The target is the bacterial TrpR-like protein YerC/YecD, with the sequence: MAESVTEPRVGGPEDVMALCEALLTLRDGEEMRRFLRDLTTPGEMQALAERWRVARLLAEGEKSYREISADTGVSTTTVTRVARFLTQEEHQGYRLVLDRLKEQG

The starting design is a 92-residue minibinder: QSEAEELLREAMAFFERLLKRAGGGNEDEALEALDAFDRGFQERVRNDPGLSEEMKERILDVFLKMIVEIVEEIEEFFKERREERRERRERQ

A model of the two together, with the target as the first chain:
């Protein structure tokens, strides 16, 4: 309780990893939806779903950024940010999941 | 067209103000402001009865290039600030 507070008290790397481990206990999409719903506001959940939809559309490679924005209602700013995450070597989370989903098809 | 130029000048003025403010603020605020402007600008252009469909397309193409550049500038600026802060902490 008498610890120095020089960094954020919660939400740092250890708390992020604990969240990731909690997610890994979930067995199917219904359990995942329930947990994500408890974690988020409706707006936060919508934003997550929008980014994932944009990532899928970008990976298909058939539509321009503008077309994706028009079709989804998501801003060009968000489309641009998702596109940068798809190509940046540091993260690659979208690409990891997209690749696994392609293996199932 | 004169209307197209006015719209793009307005966008440029917004981006200049946004970048000036980014140096004194935080990344989330800058990107949220950009997102809100982006949504509003595209809606204004799409619904503008004085613009042909061809001109709307041209304006939005130019606007997209601006958005790509501004997003990159904001994200790189704040990435550098985070790296500088981490390096200072590690030296202390």
């Amino acid at each position: 309780m008498a610890e120095s507070v020089t960094e954020p008290r919660v939400g740092g790397p250890e708390d992020v990893m604990a969240l990731c481990e909690a997610l890994l206990t979930l067995r199917d999409g219904e359990e995942m939806r329930r947990f994500l719903r408890d974690l988020t506001t409706p707006g936060e959940m919508q934003a997550l779903a929008e980014r994932w939809r944009v990532a899928r559309l970008l990976a298909e490679g058939e539509k321009s950024y503008r077309e994706i924005s028009a079709d989804t209602g998501v801003s060009t700013t968000t489309v641009t940010r998702v596109a940068r995450f798809l190509t940046q070597e540091e993260h690659q989370g979208y690409r990891l999941v997209l690749d696994r989903l392609k293996e199932q098809g | 067209q004169s209307e197209a130029e006015e719209l793009l000048r307005e966008a440029m003025a917004f981006f200049e103000r946004l970048l000036k403010r980014a140096g004194g603020g935080n990344e989330d605020e800058a990107l949220e402001a950009l997102d809100a402007f982006d949504r509003g600008f595209q809606e204004r252009v799409r619904n503008d009865p004085g613009l042909s469909e061809e001109m709307k397309e041209r304006i939005l193409d130019v606007f997209l290039k601006m958005i790509v550049e501004i997003v990159e500038e904001i994200e790189e600026f704040f990435k550098e600030r985070r790296e500088e802060r981490r390096e200072r902490r590690e030296r202390q």

The site centers on target Ser75, in a loop, and the helical residues Thr76, Thr77, Thr78 and Thr80, flanked by Tyr65, Arg66, Arg81 and Arg84. The binder's second helix hydrogen-bonds to the serine and threonines, while its third supplies nonpolar packing and acidic partners for the arginines. All structures and binding effects described here are computed, not measured.

## Variant 1: D35L/E90G

The first variant modeled is D35L/E90G, and it appears to impair binding severely. Binder Asp35 hydrogen-bonds to target Ser75 and Thr78, which leucine cannot do, while binder Glu90 has no stable contact. No reliable complex emerges. Lost hydrogen bonds or a glycine-weakened helix could be responsible.

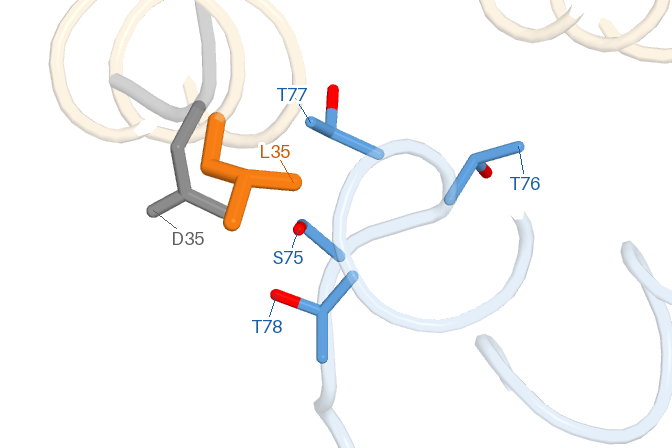
D35L laid onto the parent pose, with the old side chain gray, the new one orange, and target Ser75 to Thr78 blue. Only one of the repeated predictions is pictured each time, with dashes for its possible hydrogen bonds; the text follows the consensus of the predictions, so the two can differ.

## Variant 2: V68A

With V68A, predicted affinity falls below that of the parent sequence. Binder Val68 rests against target Thr80, and the alanine variant cannot be placed with confidence. Removing the valine's methyl groups probably leaves a gap in the interface.

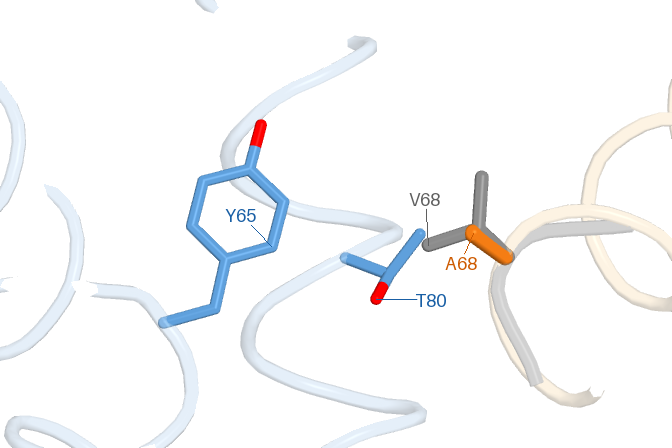
V68A with target Tyr65 and Thr80.

## Variant 3: K79N

K79N makes the predicted interaction neither stronger nor weaker. Binder Lys79 has no persistent partner, and asparagine only grazes target Glu90, consistent with a peripheral position.

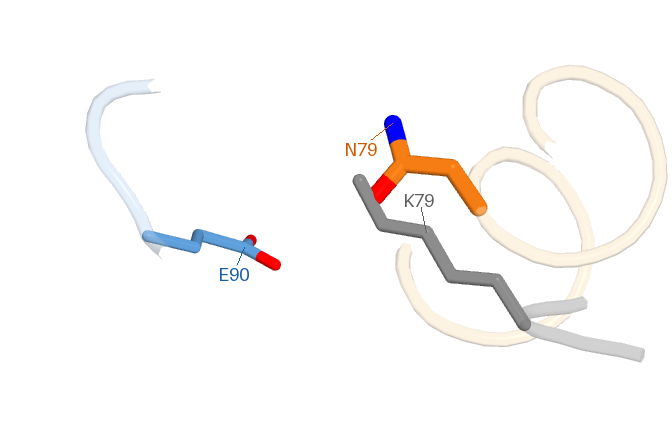
K79N with target Glu90.

## Variant 4: D38Q/Q42E

For D38Q/Q42E, modeled binding gets worse. Binder Asp38 lies against target Ser75 and accepts hydrogen bonds from the backbone of Thr76 and Thr77, while binder Gln42 bonds to Thr76. The variant's placement is uncertain. Moving the negative charge one helical turn may spoil this arrangement, although neither mutation is isolated.

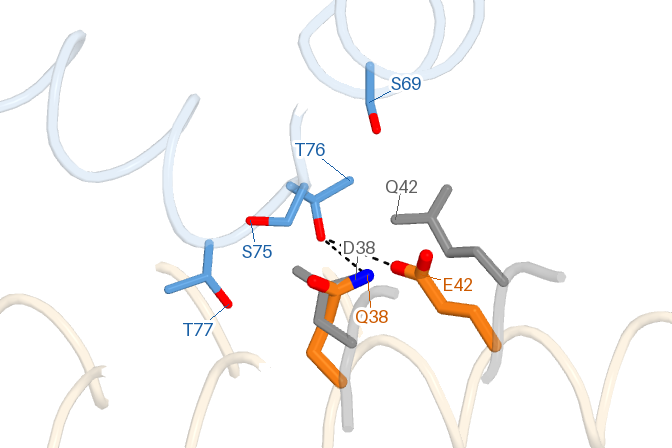
D38Q/Q42E with target Ser69, Ser75, Thr76 and Thr77.

## Variant 5: D38F/L60K

D38F/L60K is predicted to disfavor complex formation strongly, and yields no dependable pose. Phenylalanine cannot reproduce the hydrogen bonds of binder Asp38 to target Thr76 and Thr77. Binder Leu60 only brushes target Arg66, but a lysine there could add repulsion.

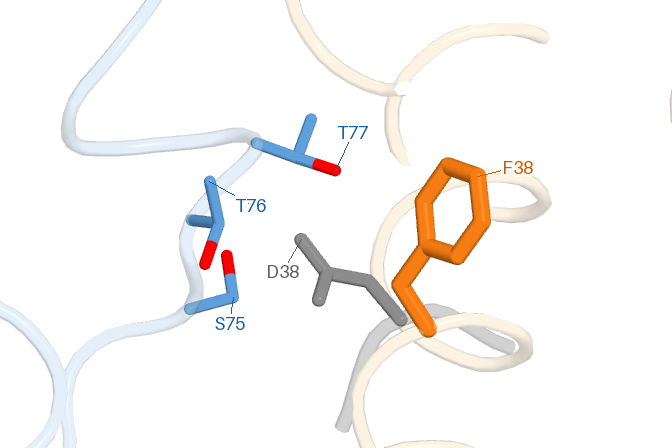
D38F superimposed on the parent pose, with target Ser75, Thr76 and Thr77.

## Variant 6: L34G/L64F

In the model, L34G/L64F greatly impairs binding. Binder Leu34 covers target Thr77, and binder Leu64 meets Tyr65 and Thr76. The variant has no trustworthy pose. Glycine removes a packing side chain and may loosen the helix, while a rigid phenyl ring may fit poorly at position 64.

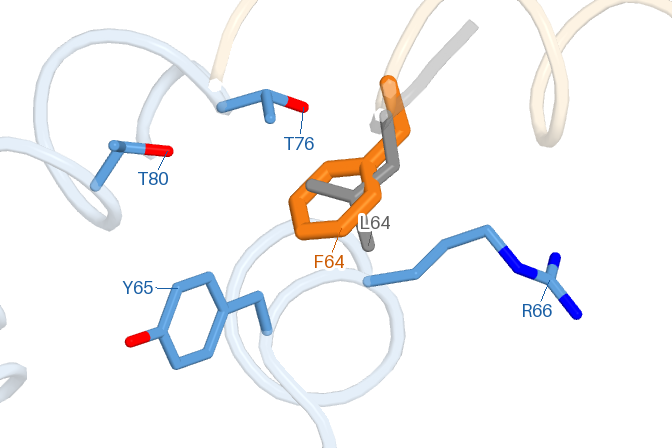
L64F with target Tyr65, Arg66, Thr76 and Thr80.

## Variant 7: L31H

The predicted affinity of L31H roughly matches that of the parent sequence. Like leucine, binder His31 lies against target Arg81, and it adds a hydrogen bond there. Binder Ile67 meanwhile loses contact with target Thr77, so gain and loss may cancel.

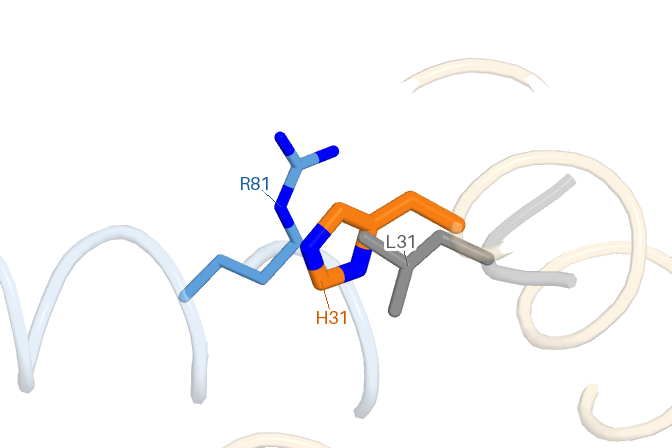
L31H with target Arg81.

## Variant 8: D38L/D61E

D38L/D61E makes the computed interaction much weaker, with no credible pose. Leucine approximates the shape of binder Asp38 but cannot hydrogen-bond to target Thr76 and Thr77. Glutamate retains the charge that pairs binder Asp61 with target Arg66, so position 38 is the likelier cause, though this is unproven.

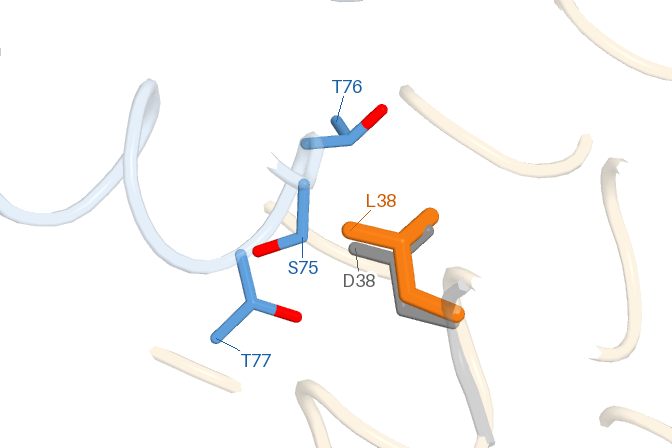
D38L overlaid on the parent pose, with target Ser75, Thr76 and Thr77.

## Variant 9: I67T

With I67T, predicted binding stays about where it was. Binder Ile67 touches target Thr76 and Thr77, whereas the smaller threonine reaches only Thr77. Binder Asp38 gains a hydrogen bond to Thr76, and binder Arg39 leaves target Ser75. Position 67 seems to tolerate some polarity.

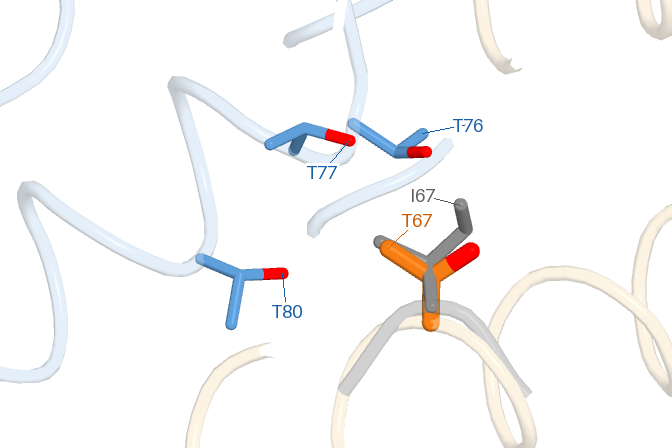
I67T with target Thr76, Thr77 and Thr80.

## Variant 10: L31W/K79N

L31W/K79N is predicted to favor complex formation strongly, and becomes the parent sequence. Binder Trp31 takes over the contact with target Arg81, offering a broad aromatic face suited to arginine. Binder Asn79 now hydrogen-bonds to target Glu89. Binder Asp38 also gains a bond to target Thr76, although Asp35 loses its bond to target Thr78 and some packing on Thr76 disappears.

Because K79N alone changes little, tryptophan probably drives the gain, but the two mutations may cooperate.

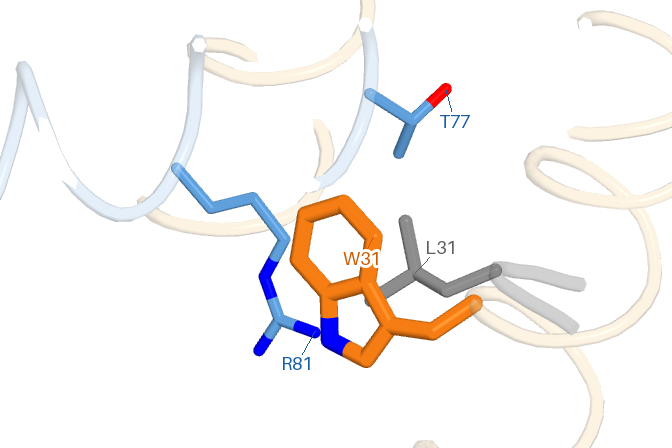
L31W with target Thr77 and Arg81.

## Variant 11: L64M/E83R

The next variant modeled, L64M/E83R, appears to enhance binding and is carried forward. In the parent sequence, binder Leu64 contacts target Tyr65 and Arg66; flexible methionine keeps these and also reaches Thr76. Binder position 83 has no lasting contact before or after, and binder Arg89 loses a salt bridge to target Glu7. Fuller packing is a plausible explanation, though the charge reversal could contribute.

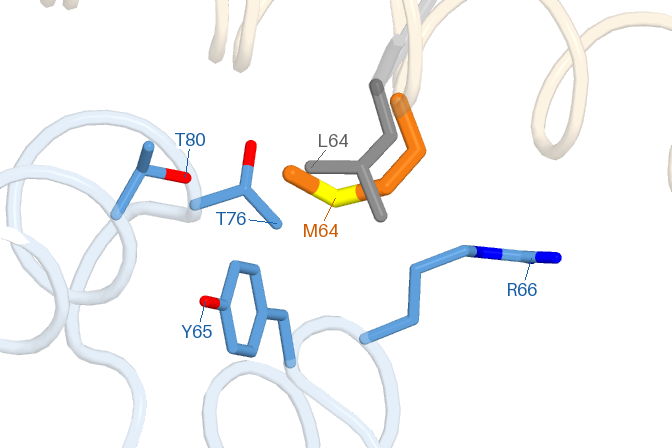
L64M with target Tyr65, Arg66, Thr76 and Thr80.

## Variant 12: E75S

E75S increases predicted affinity and becomes the new parent sequence. Binder Glu75 forms a salt bridge with target Arg81 and rests on Arg84, but also sits near the like-charged target Glu89. Serine gives up the bridge, stays against Arg84 and hydrogen-bonds to it. The new bond and the relief of repulsion apparently outweigh the lost ion pair.

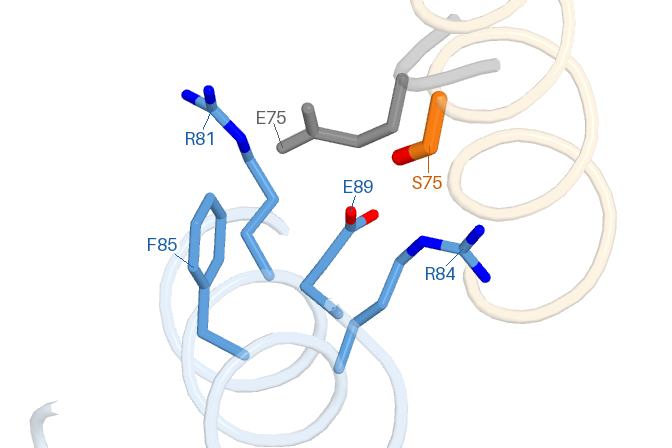
E75S with target Arg81, Arg84, Phe85 and Glu89.

## Variant 13: W31Q/L34E

Relative to the parent sequence, W31Q/L34E makes the predicted interaction far weaker. Binder Trp31 and Leu34 cover target Arg81 and Thr77, respectively, and their polar replacements give no convincing complex. Loss of nonpolar surface is a likely cause, but the share of each mutation is unknown.

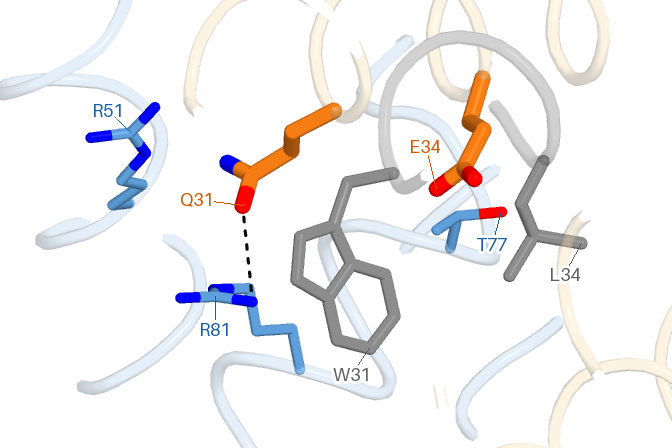
W31Q/L34E with target Arg51, Thr77 and Arg81.

## Variant 14: E72Y

In the case of E72Y, modeled binding is essentially unchanged. Binder Glu72 forms a salt bridge with target Arg84, which tyrosine scarcely reaches. That bridge seems dispensable, perhaps because binder Ser75 and Glu76 also engage the arginine.

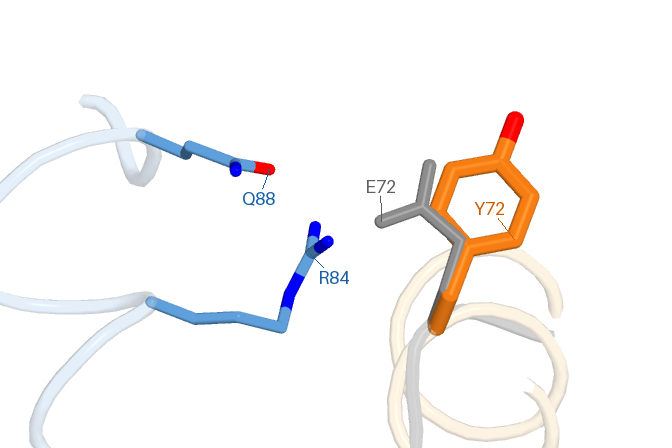
E72Y with target Arg84 and Gln88.

## Variant 15: D35M/E72D

D35M/E72D seems to leave predicted complex formation unaffected. Binder position 35 trades a hydrogen bond with target Ser75 for packing on Thr77, while Asp72 preserves the bridge to target Arg84. Binder Val68 gains contact with target Thr80, and binder Leu60 loses target Arg66. Aspartate is thus not essential at position 35 in this background.

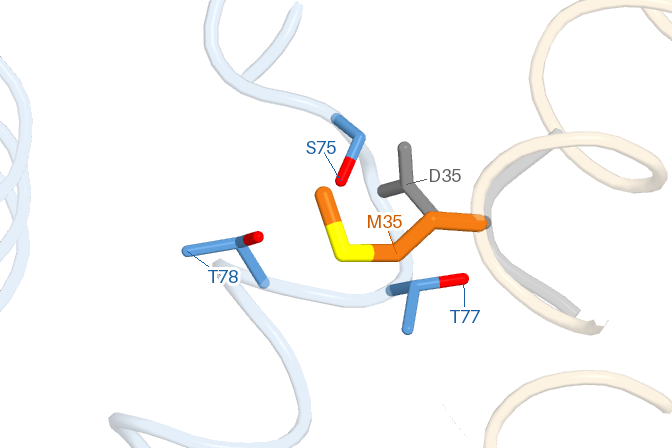
D35M with target Ser75, Thr77 and Thr78.

## Variant 16: R39A/V71I

Modeling R39A/V71I suggests a large loss of binding. Binder Arg39 hydrogen-bonds to the backbone of target Gly73 and lies against Ser75; alanine does neither. Binder Ile71 keeps valine's contacts with target Thr80 and Arg81 and adds Thr77, but binder Glu76 loses its bridge to target Arg84. Either the missing arginine or crowding by isoleucine could explain the result.

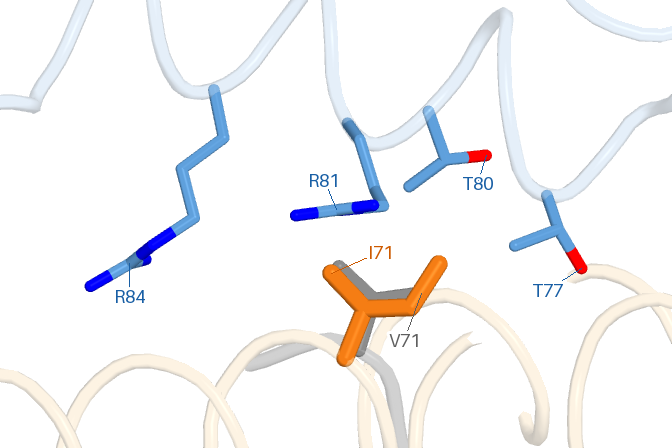
V71I with target Thr77, Thr80, Arg81 and Arg84.

## Variant 17: W31F/D38Q

Predicted affinity decreases with W31F/D38Q. Binder Phe31 still meets target Arg81, though with a smaller ring. Binder Gln38 retains aspartate's hydrogen bonds to target Thr77 but loses those to Thr76. A longer, neutral side chain probably suits this spot less well, although the reduced aromatic surface may also matter.

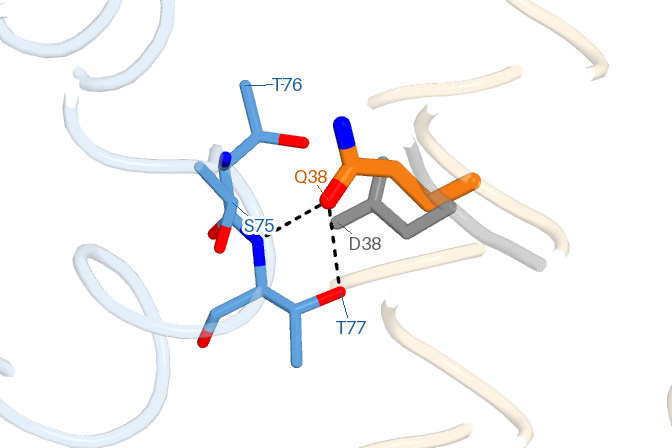
D38Q with target Ser75, Thr76 and Thr77.

## Variant 18: R39H/V71P

R39H/V71P makes the computed interaction much weaker and leaves the pose unresolved. Histidine may be too short to reach target Gly73 as binder Arg39 does. Proline probably distorts the third helix where binder Val71 meets target Thr80 and Arg81.

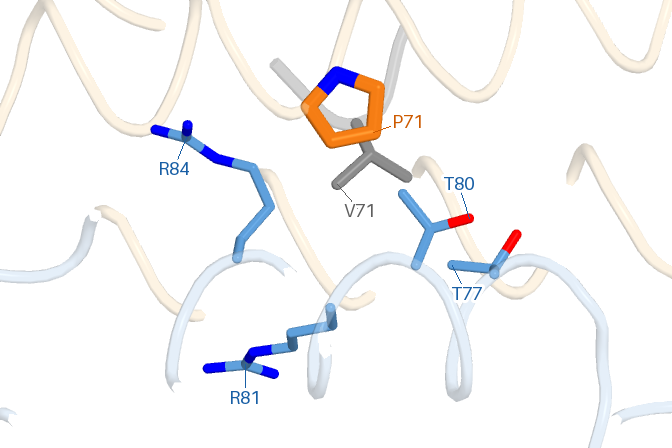
V71P with target Thr77, Thr80, Arg81 and Arg84.

## Variant 19: E72D

For E72D alone, predicted binding holds level. The shorter acid at binder position 72 maintains the salt bridge with target Arg84, again suggesting a permissive position. Binder Leu60 loses contact with target Arg66 at no evident cost.

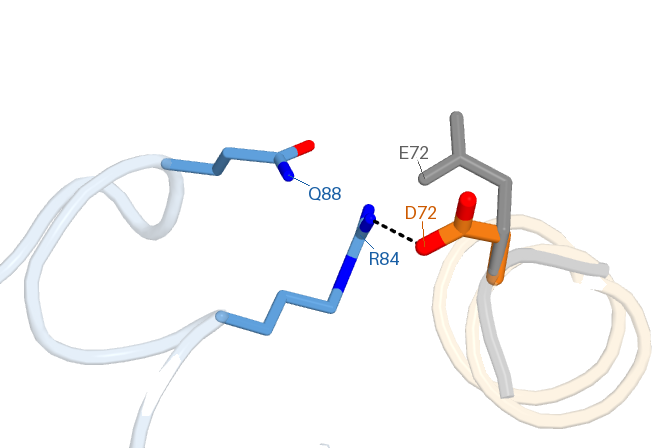
E72D with target Arg84 and Gln88.

## What the predictions favor

The best design overall is variant 12, which carries L31W/L64M/E75S/K79N/E83R. It has a confidently modeled interface and is predicted to bind far better than the starting design.

Its sequence is: QSEAEELLREAMAFFERLLKRAGGGNEDEAWEALDAFDRGFQERVRNDPGLSEEMKERILDVFMKMIVEIVEEISEFFNERRRERRERRERQ

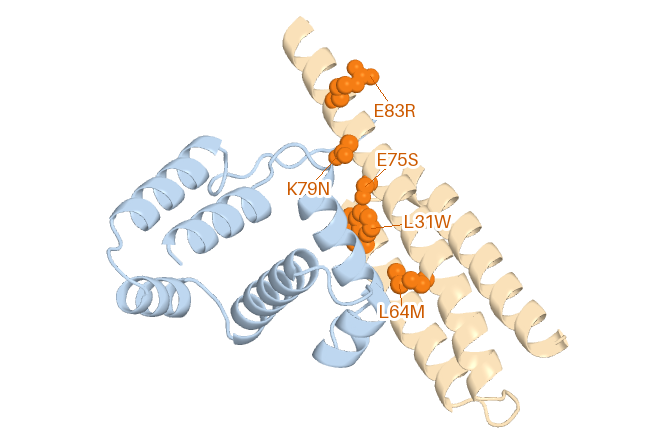
The final complex, with the target pale blue, the binder pale orange and the mutated side chains as orange spheres.

The predictions favor a short acidic side chain at binder position 38, where it accepts hydrogen bonds from the backbone and side chains of target Thr76 and Thr77. Binder Arg39 and Gln42 support it by reaching target Gly73 and Thr76. Every variant replacing one of these residues fares worse, though each also carries another mutation.

Around this polar center, the models favor nonpolar packing: binder Trp31 on target Arg81, Leu34 on Thr77, Met64 across Tyr65, Arg66 and Thr76, Val68 on Tyr65, and Val71 on Thr80 and Arg81. Binder Glu57 and Asp61 pair with target Arg66, and binder Glu76 with target Arg84. Near target Glu89, neutral polar residues are preferred, with serine at binder position 75 and asparagine at 79. Binder positions 67 and 72 tolerate the substitutions tried, and position 35 accepts methionine.

The predictions argue against shrinking Val68, placing an acid at position 75, or putting a hydrophobic residue at 38. Less directly, they discourage stripping nonpolar surface from positions 31 and 34 together, and introducing glycine or proline into the contacting helices.